# Design review: an antibody Fv against an Entomomonas DUF4224 protein

A helical methionine marked the site on the target, a DUF4224 domain-containing protein from Entomomonas, and both chains of the starting antibody rested against it. Every structure, gain, loss and tie described here was computed, not measured.

Target sequence: MSEVLDEDDVFRLTRRKHTKPQREVLDAMGIRYFVHPVDNVIIIPKSSIQIEDKTKVKRQPKWNDNG

Starting Fv: VH: QVQLVQSGAEVKKPGSSVKVSCKASGGPISKLTIGWVRQAPGQGLEWVGSVISSVDLINYARKFQGRVTITADKSSNIAYMELTSLRFEDTAVYYCARLKKFRSRGRGKSAYFTFDVWGQGTTVTVSS VL: QSALTQPPSASGSPGQSVTISCTGTYNEIGGYNNVSWYQQHAGKVPKLMIFEVSRRPSGVPDRFSGSKSGNTASLTVSGLQAEDEADYYCSSFVVFGLRTVFGGGTKLTVL

In silico complex, binder last:
Amino acid sequence: MSEVLDEDDVFRLTRRKHTKPQREVLDAMGIRYFVHPVDNVIIIPKSSIQIEDKTKVKRQPKWNDNG
Amino acid sequence: QVQLVQSGAEVKKPGSSVKVSCKASGGPISKLTIGWVRQAPGQGLEWVGSVISSVDLINYARKFQGRVTITADKSSNIAYMELTSLRFEDTAVYYCARLKKFRSRGRGKSAYFTFDVWGQGTTVTVSS
Amino acid sequence: QSALTQPPSASGSPGQSVTISCTGTYNEIGGYNNVSWYQQHAGKVPKLMIFEVSRRPSGVPDRFSGSKSGNTASLTVSGLQAEDEADYYCSSFVVFGLRTVFGGGTKLTVL
């Protein structure tokens, strides 16, 4: 869901509004992307440009063994 | 094997313009990303701007927007940086350098860019 | 616009180890592995020593190592030699806008 760049981030990255010019920029930068088969929208996983921060995975209840 | 050779030193008056050239050899400039970095006397490195010439993707540091133009001439294999309305504080050595793409070894296969090849630098002195 | 924060100086005796810090934001360092380190001897052009946080280009001795924790990257020079006396700059490449942010530089003195 939020693991892909939104439209504003795609524009910030490529400075292009249309799919074909966007792909040309992404190819030149070597950034991995997919083209959505239904609407041809560019899908860029966040992992294509940044690392996944595993230390910020959703918080879980902490067990205390004071028992 | 890519080499970058820059134009010679320039002495300019305040308010004038300078255009520094950066000739690439060992590969076509259309396949390079060129960045410009300056260093004032006794100061640190400061990024000016970069261009991916194949797709004309250009960005400038905010400090220089409105005064700098970065271009690349694919036929001559020369990149240029032009700085206008020169001030005394623009006195610096100006480097062109290749931003080389490296593929990450980590997950996600991110691309990383770093300045691996540097030109020899061009000294620009702004004095009256 | 903002520079990455480095100490202005560092020093060590021959054979010792020195670590130089480089602190930025999450968008500069913490969330990305686009950290590089450059060595610059007086009057010379910068030389790439470390990229992608910890990788060495060919020809750079393994006594130069890099790491990061959170928003702070570090360059460690072990087995310090006189020739290591130079200015050291970190940088972060921010892919949005092809921006490179440099640290202010650290003057390394070999005592």
């Amino acid at each position: 869901m939020s693991e892909v760049l939104d439209e504003d981030d795609v524009f910030r990255l490529t400075r292009r509004k249309h799919t074909k010019p966007q792909r040309e920029v992404l190819d030149a930068m070597g950034i991995r992307y997919f083209v959505h088969p239904v609407d041809n929208v560019i899908i860029i996983p966040k992992s294509s440009i940044q690392i996944e921060d595993k230390t910020k995975v959703k918080r879980q209840p902490k067990w205390n063994d004071n028992g | 094997q890519v080499q970058l050779v820059q134009s010679g030193a320039e002495v300019k008056k305040p308010g004038s313009s300078v255009k520094v050239s950066c000739k690439a050899s060992g590969g076509p400039i259309s396949k390079l990303t060129i960045g410009w970095v300056r260093q004032a006397p006794g100061q640190g490195l400061e990024w000016v701007g970069s261009v991916i010439s194949s797709v004309d993707l250009i960005n400038y540091a905010r400090k220089f927007q409105g005064r700098v133009t970065i271009t690349a001439d694919k036929s001559s294999n020369i990149a240029y940086m032009e700085l206008t309305s020169l001030r005394f504080e623009d006195t610096a050595v100006y480097y062109c350098a290749r931003l080389k793409k490296f593929r990450s070894r980590g997950r996600g296969k991110s691309a990383y860019f770093t300045f691996d090849v540097w030109g020899q630098g061009t000294t620009v002195t702004v004095s009256s | 616009q903002s520079a990455l924060t480095q100490p202005p100086s560092a020093s060590g005796s021959p054979g010792q180890s020195v670590t130089i810090s480089c602190t930025g934001t999450y968008n500069e360092i913490g969330g990305y592995n686009n950290v590089s380190w450059y060595q610059q001897h007086a009057g010379k052009v910068p030389k790439l020593m470390i990229f992608e946080v910890s990788r060495r280009p060919s020809g750079v001795p393994d006594r130069f190592s890099g790491s990061k924790s959170g928003n702070t990257a570090s360059l460690t020079v072990s087995g310090l030699q006189a020739e290591d006396e130079a200015d050291y700059y970190c940088s972060s490449f921010v892919v949005f806008g092809l921006r490179t942010v440099f640290g202010g530089g650290t003057k390394l003195t070999v005592l």

Numbering is sequential along each chain rather than by an antibody scheme. Binder residues are labelled heavy or light, and all others, including that methionine, M29, are the target's. Each step began from the incumbent, the best design so far, and only improvements were carried forward.

## 1. Light R99Y

Light R99, in CDR-L3, had no lasting contact with the target. For predicted binding, light R99Y was detrimental. The tyrosine found no partner either, and light F96 lost L13, which suggested an indirect effect on loop shape.

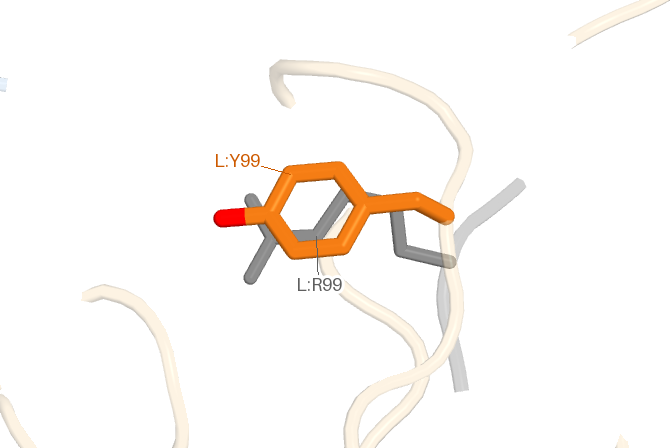
Light R99Y, with the old side chain gray and the new one orange; target residues, blue in close-ups, were too distant to draw. Throughout, dashed lines are the polar contacts of just the one model drawn; only those that persist from model to model count as bonds in the text.

## 2. Heavy R103S/G108L and light G31L/Y32N

In CDR-H3, heavy R103 grazed G30, and heavy G108 grazed S47 and S48. In CDR-L1, light G31 shared a backbone hydrogen bond with I51, and light Y32 lay against I49 and Q50. Modelled binding with these edits worsened. The pose shifted, the backbone bond vanished, light N33 left I51, and the new residues made glancing contacts at most. A loosened CDR-L1 was a plausible cause, though no edit was isolated.

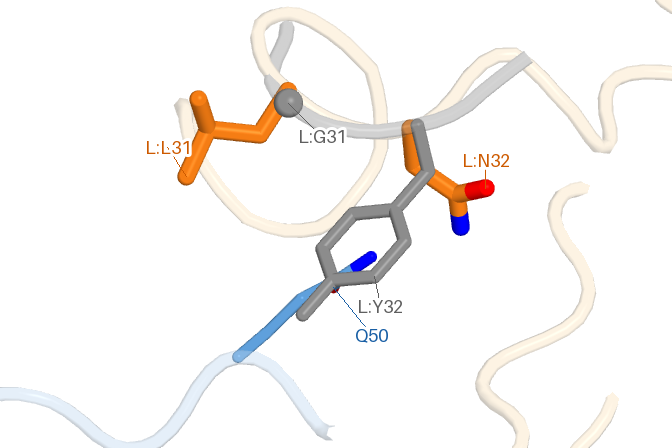
Light G31L/Y32N beside target Q50, with the old binder laid onto the new pose.

## 3. Heavy I52L/N59D/S110N and light V95S

In CDR-H2, heavy I52 brushed A28 and M29, and heavy N59 hydrogen-bonded to R15. Heavy S110 bonded to the S48 backbone and touched I49, while light V95 sat against L13 and I49. This set seemed to hurt predicted binding. No reliable pose emerged, so blame could not be assigned, although serine would be a poor match for two aliphatic partners.

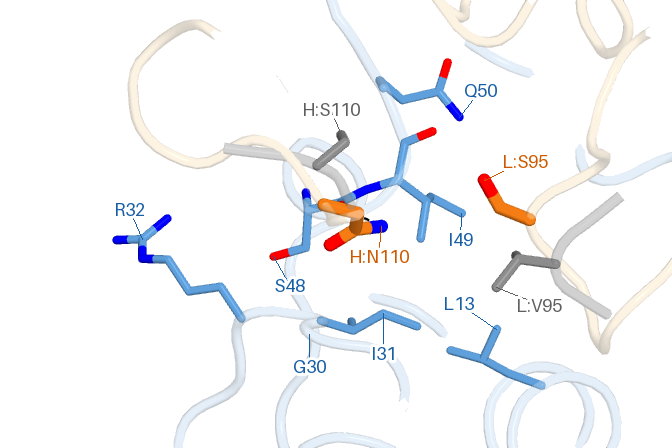
Heavy S110N and light V95S among target residues including L13, S48 and I49.

## 4. Heavy D56H

Heavy D56, in CDR-H2, only skimmed R16. The binder was modified through heavy D56H, and its computed affinity held steady, leaving the incumbent in place. Histidine skimmed R16 too, so the negative charge had apparently contributed little.

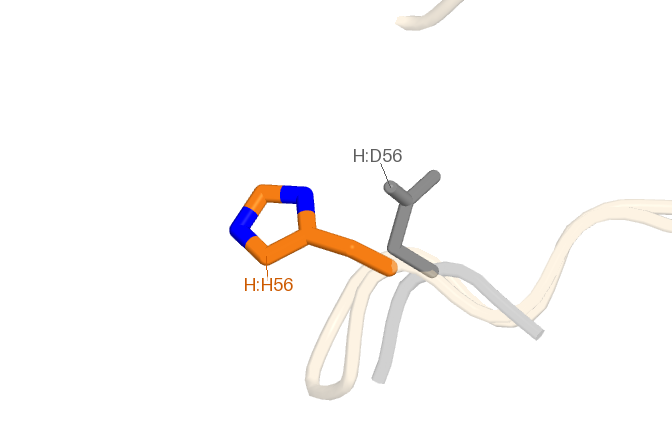
Heavy D56H, with no target residue near enough to draw.

## 5. Heavy A111V

Heavy A111, in CDR-H3, made faint contact with M29, G30 and S48. Built into the incumbent, heavy A111V tightened predicted binding and was kept. Valine settled against G30, heavy K101 gained a hydrogen bond to the A28 backbone, and heavy S110 moved its bond from the backbone of S48 to that of Q50. Glycine leaves the target's main chain exposed, and a slightly larger nonpolar group probably filled the space over it.

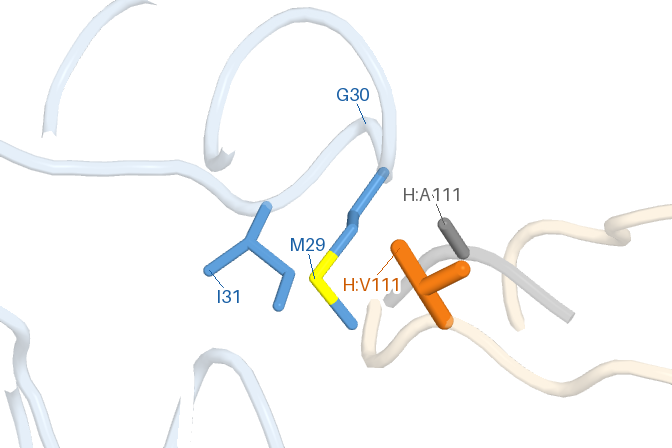
Heavy A111V beside target M29, G30 and I31.

## 6. Heavy I52W/G108H and light Y26W/F96H

Heavy I52 lightly touched A28 and M29, heavy G108 grazed S47, and light Y26 had no steady partner. Light F96, in CDR-L3, nestled among L5, D9, R12, L13 and I49. Versus the incumbent, this variant was predicted to be much the weaker binder. It could not be placed with confidence. Putting a more polar ring in the phenylalanine's pocket was one suspect, and the bulk of heavy W52 another.

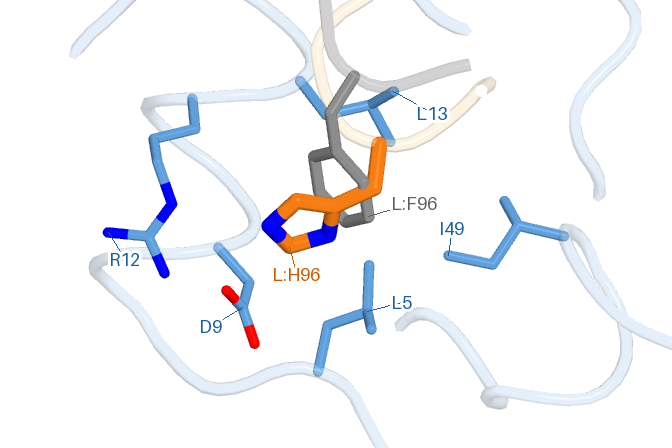
Light F96H with target L5, D9, R12, L13 and I49.

## 7. Heavy V55L

Heavy V55, in CDR-H2, fitted against the helical residues E24, V25 and A28, and its backbone bonded to R16. As far as predicted binding went, heavy V55L was severely detrimental. No dependable pose remained to inspect. Leucine is also nonpolar, so shape was the likely problem: this helix face seemed to need a short, beta-branched side chain.

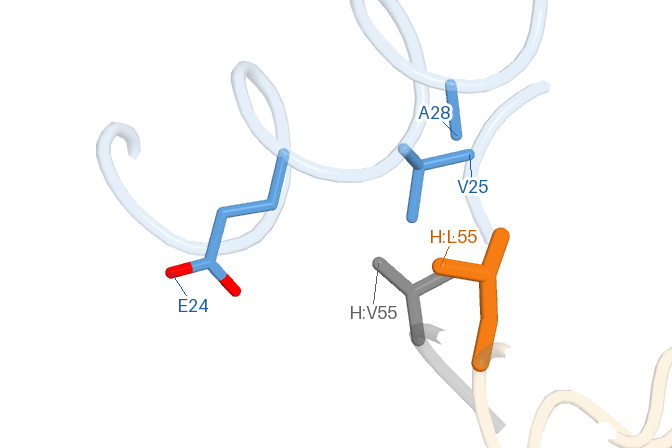
Heavy V55L with target E24, V25 and A28.

## 8. Heavy K109D

Heavy K109, in CDR-H3, lay along R32. Computed binding with heavy K109D held, and the edit was not adopted here. Aspartate only brushed R32, S47 and S48, while light Y32 gained a hydrogen bond to Q50. Relief from like charges may have offset the reduced packing.

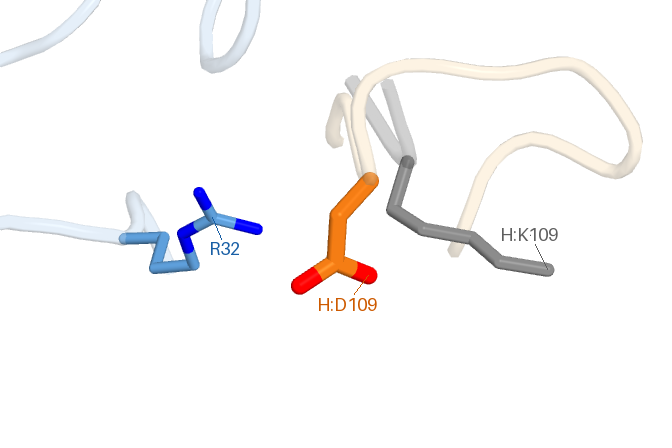
Heavy K109D beside target R32.

## 9. Heavy R107P/V111A/F113T and light V95I

In CDR-H3, heavy R107 had no stable contact, heavy V111 covered G30, and heavy F113 pressed on M29. Light V95 met L13 and I49. The combination appeared to hurt modelled binding badly. In a shifted pose, heavy T113 lost M29, heavy A111 left G30, and CDR-H3 shed hydrogen bonds to the G30, S47 and Q50 backbones. Light I95 additionally reached M29 and I31, and heavy Y112 moved onto A28 and M29, but the losses presumably outweighed these gains.

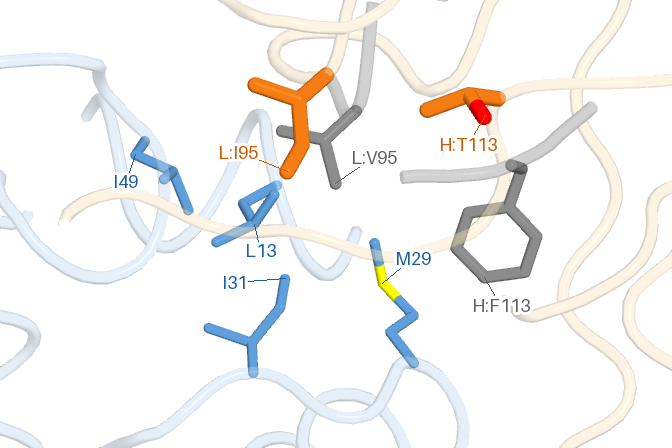
Light V95I and heavy F113T with target L13, M29, I31 and I49, the old binder overlaid on the new pose.

## 10. Heavy R103K

Heavy R103 hydrogen-bonded to the G30 backbone, close to the like-charged R32. With heavy R103K installed, expected affinity stayed level, and the incumbent stood. Lysine merely grazed G30, while heavy K101 picked up M29. The lost bond was perhaps minor, or compensated by that packing.

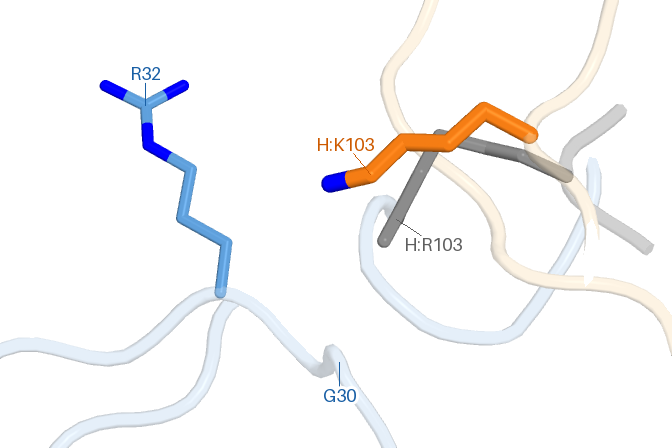
Heavy R103K near target G30 and R32.

## 11. Heavy I52R

Heavy I52 sat just within reach of A28 and M29. Introduced into the incumbent, heavy I52R loosened predicted binding. Arginine leaned on A28 and bonded to its backbone, but heavy K101 lost its own bond there, and light V95 and light F96 both left L13. The long, charged side chain seemingly won its contacts at the expense of better ones.

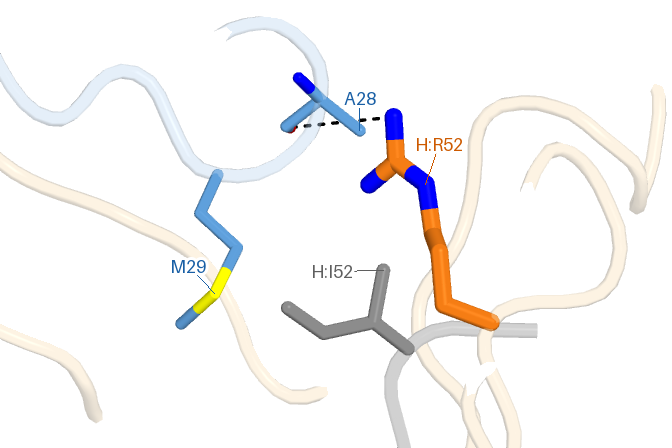
Heavy I52R beside target A28 and M29.

## 12. Heavy L57D

Heavy L57, in CDR-H2, rested on R15. Compared with the incumbent, heavy L57D was expected to be the weaker binder. Aspartate only skirted R15, R16 and V25 and formed no salt bridge. R15 probably served this position as a packing surface, which an opposite charge could not exploit as leucine had.

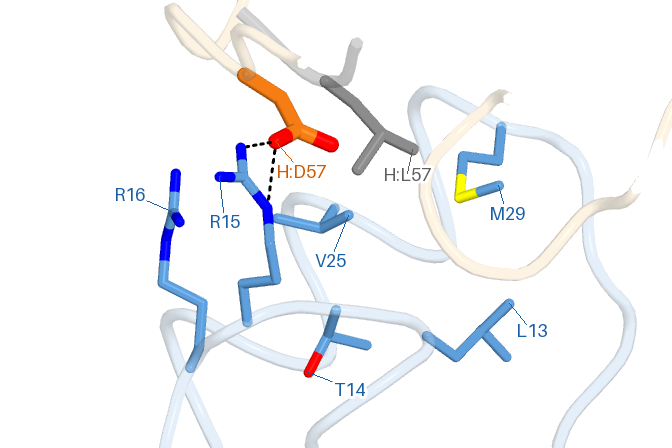
Heavy L57D among target residues including R15, R16 and V25.

## 13. Heavy K109D/Y112S and light Y32N/V95I

Heavy K109 lay against R32, and heavy Y112 brushed Q50 and I51. Light Y32 covered I49 and Q50, and light V95 touched L13 and I49. For modelled binding, the set was beneficial, and all four edits entered the incumbent. Light I95 spanned L13, M29, I31 and I49, heavy V111 reached I31, and heavy D109 stayed on R32. Heavy S112 had no steady contact, light N32 only skimmed Q50, and heavy S110 traded its hydrogen bonds for packing on S48.

Fuller coverage of the hydrophobic patch was a reasonable explanation, but no single edit could be credited. Heavy K109D had been neutral alone, and each light edit had appeared in a losing set.

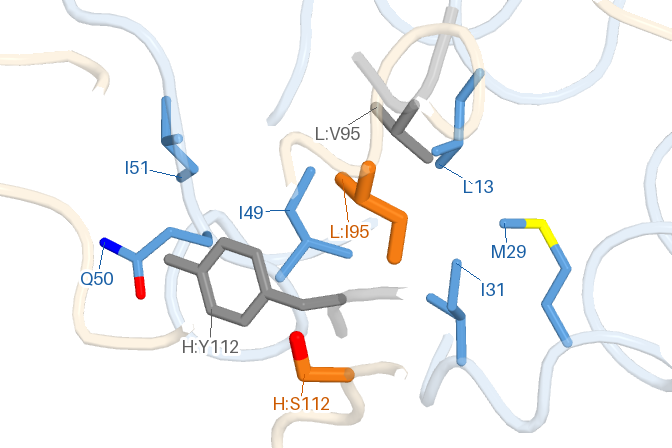
Light V95I and heavy Y112S with target L13, M29, I31, I49, Q50 and I51.

## 14. Light L98W

Light L98, in CDR-L3, now made only marginal contact with M29. Predicted binding with light L98W worsened. Tryptophan pressed onto M29, but the pose shifted and light I95 lost that same residue. The large ring probably competed for space that was already well used.

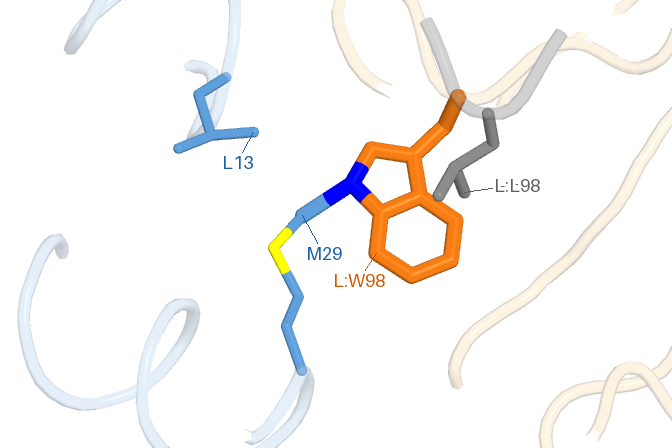
Light L98W near target L13 and M29.

## 15. Heavy S110K

Heavy S110 lay against S48 and I49. Heavy S110K seemed to help computed binding and joined the incumbent. Lysine kept the same partners, while in CDR-L1 light Y26 gained D53 and light N27 bonded to its backbone. The longer side chain may have seated the target closer to CDR-L1, though its own contacts did not explain the gain.

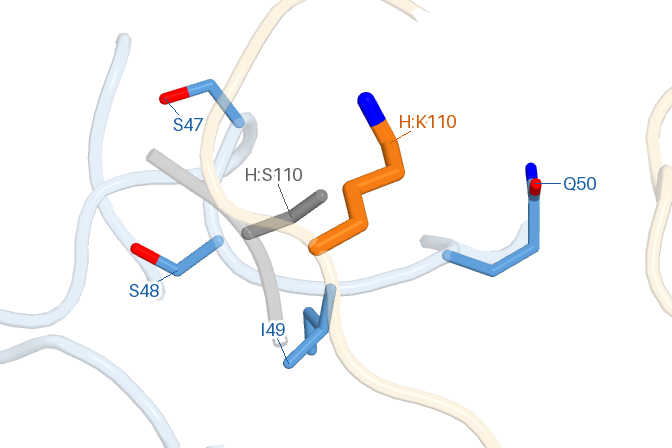
Heavy S110K with target S47, S48, I49 and Q50.

## 16. Light F96L

Light F96 was surrounded by D9, R12, L13, I49 and E52. The binder was altered through light F96L, and its predicted affinity fell sharply. Leucine retained only D9 and R12, the pose moved, heavy K110 lost I49, and light Y26 lost D53 and K56. Hydrophobicity alone was apparently insufficient without the phenyl ring's reach and flat shape.

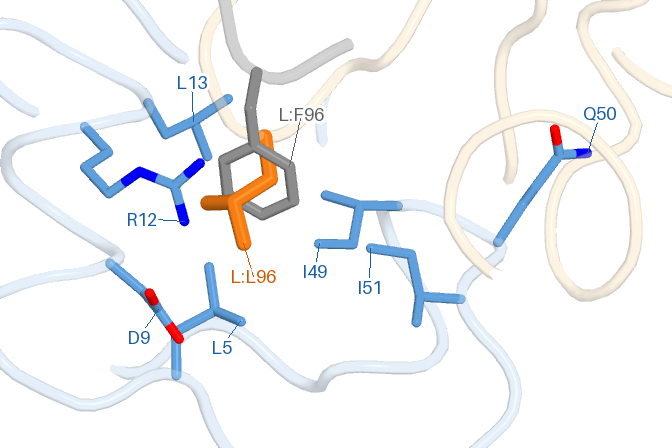
Light F96L among target residues including D9, R12, L13 and I49.

## 17. Light G97D

Light G97, in CDR-L3, just reached R12. Engineered into the incumbent, light G97D greatly loosened modelled binding. Aspartate formed a salt bridge with R12, as did heavy D109 with R32, but the pose shifted, separating heavy K110 from I49 and heavy V111 from I31. The loop may have depended on glycine's small size or flexibility, which the charge pairs could not make up for.

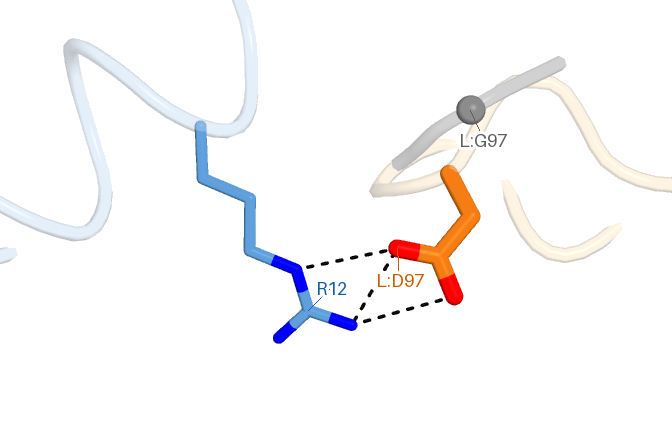
Light G97D beside target R12, with the old binder superimposed on the new pose.

## 18. Light L98W

In the incumbent carrying heavy K110, light L98 still only grazed M29. Against that design, the light L98W variant was predicted to be a far weaker binder. Tryptophan again covered M29, while heavy K101 lost it, heavy V111 slid from I31 to G30, and light G31 lost its backbone bond to Q50. Both attempts suggested that extra bulk here displaced other contacts.

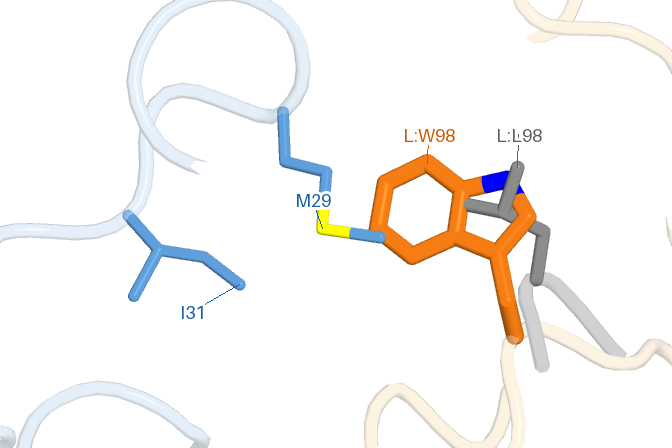
Light L98W with target M29 and I31, the old binder laid onto the new pose.

## The best design and what the target wanted

The best design came from step 15 and carried heavy K109D/S110K/A111V/Y112S and light Y32N/V95I. Its predicted binding was far better than that of the starting Fv, with moderate confidence in the modelled interface.

Final Fv: VH: QVQLVQSGAEVKKPGSSVKVSCKASGGPISKLTIGWVRQAPGQGLEWVGSVISSVDLINYARKFQGRVTITADKSSNIAYMELTSLRFEDTAVYYCARLKKFRSRGRGDKVSFTFDVWGQGTTVTVSS VL: QSALTQPPSASGSPGQSVTISCTGTYNEIGGNNNVSWYQQHAGKVPKLMIFEVSRRPSGVPDRFSGSKSGNTASLTVSGLQAEDEADYYCSSFVIFGLRTVFGGGTKLTVL

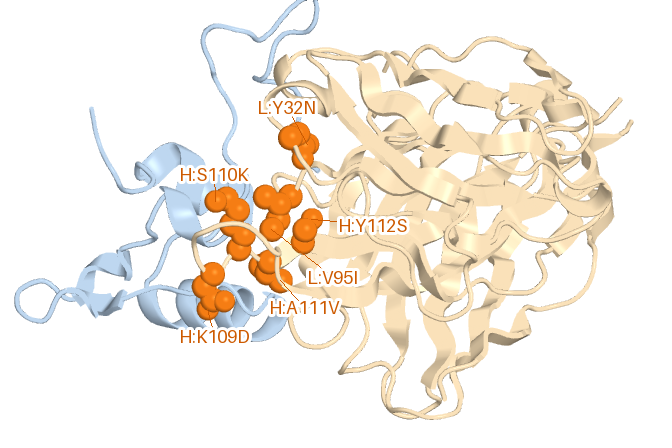
The final complex, with the target pale blue, the binder pale orange and side chains changed from the start as orange spheres.

The predictions favored closely fitted nonpolar packing around L13, M29, I31 and I49. That meant phenylalanine at light 96, valine at heavy 111 and an aliphatic residue at light 95, where isoleucine succeeded only within a set. In CDR-H2, they favored a compact valine at heavy 55 against the helix and leucine at heavy 57 along R15, beside the hydrogen bonds from heavy I58 and heavy N59.

Lysine was preferred to serine at heavy 110, over S48 and I49. Heavy K101 and heavy R103 bonded to the backbone at A28 and G30, and CDR-L1 followed the loop from Q50 to K56. Heavy 56, 103 and 109 each tolerated the single edit tried there.

The predictions disfavored extra bulk at heavy 55 or light 98, arginine at heavy 52, tyrosine at light 99 and loss of the phenyl ring at light 96. They also disfavored aspartate at heavy 57 or light 97, despite the nearby target arginines. A new salt bridge or hydrogen bond did not pay when it came with disrupted packing on the hydrophobic patch.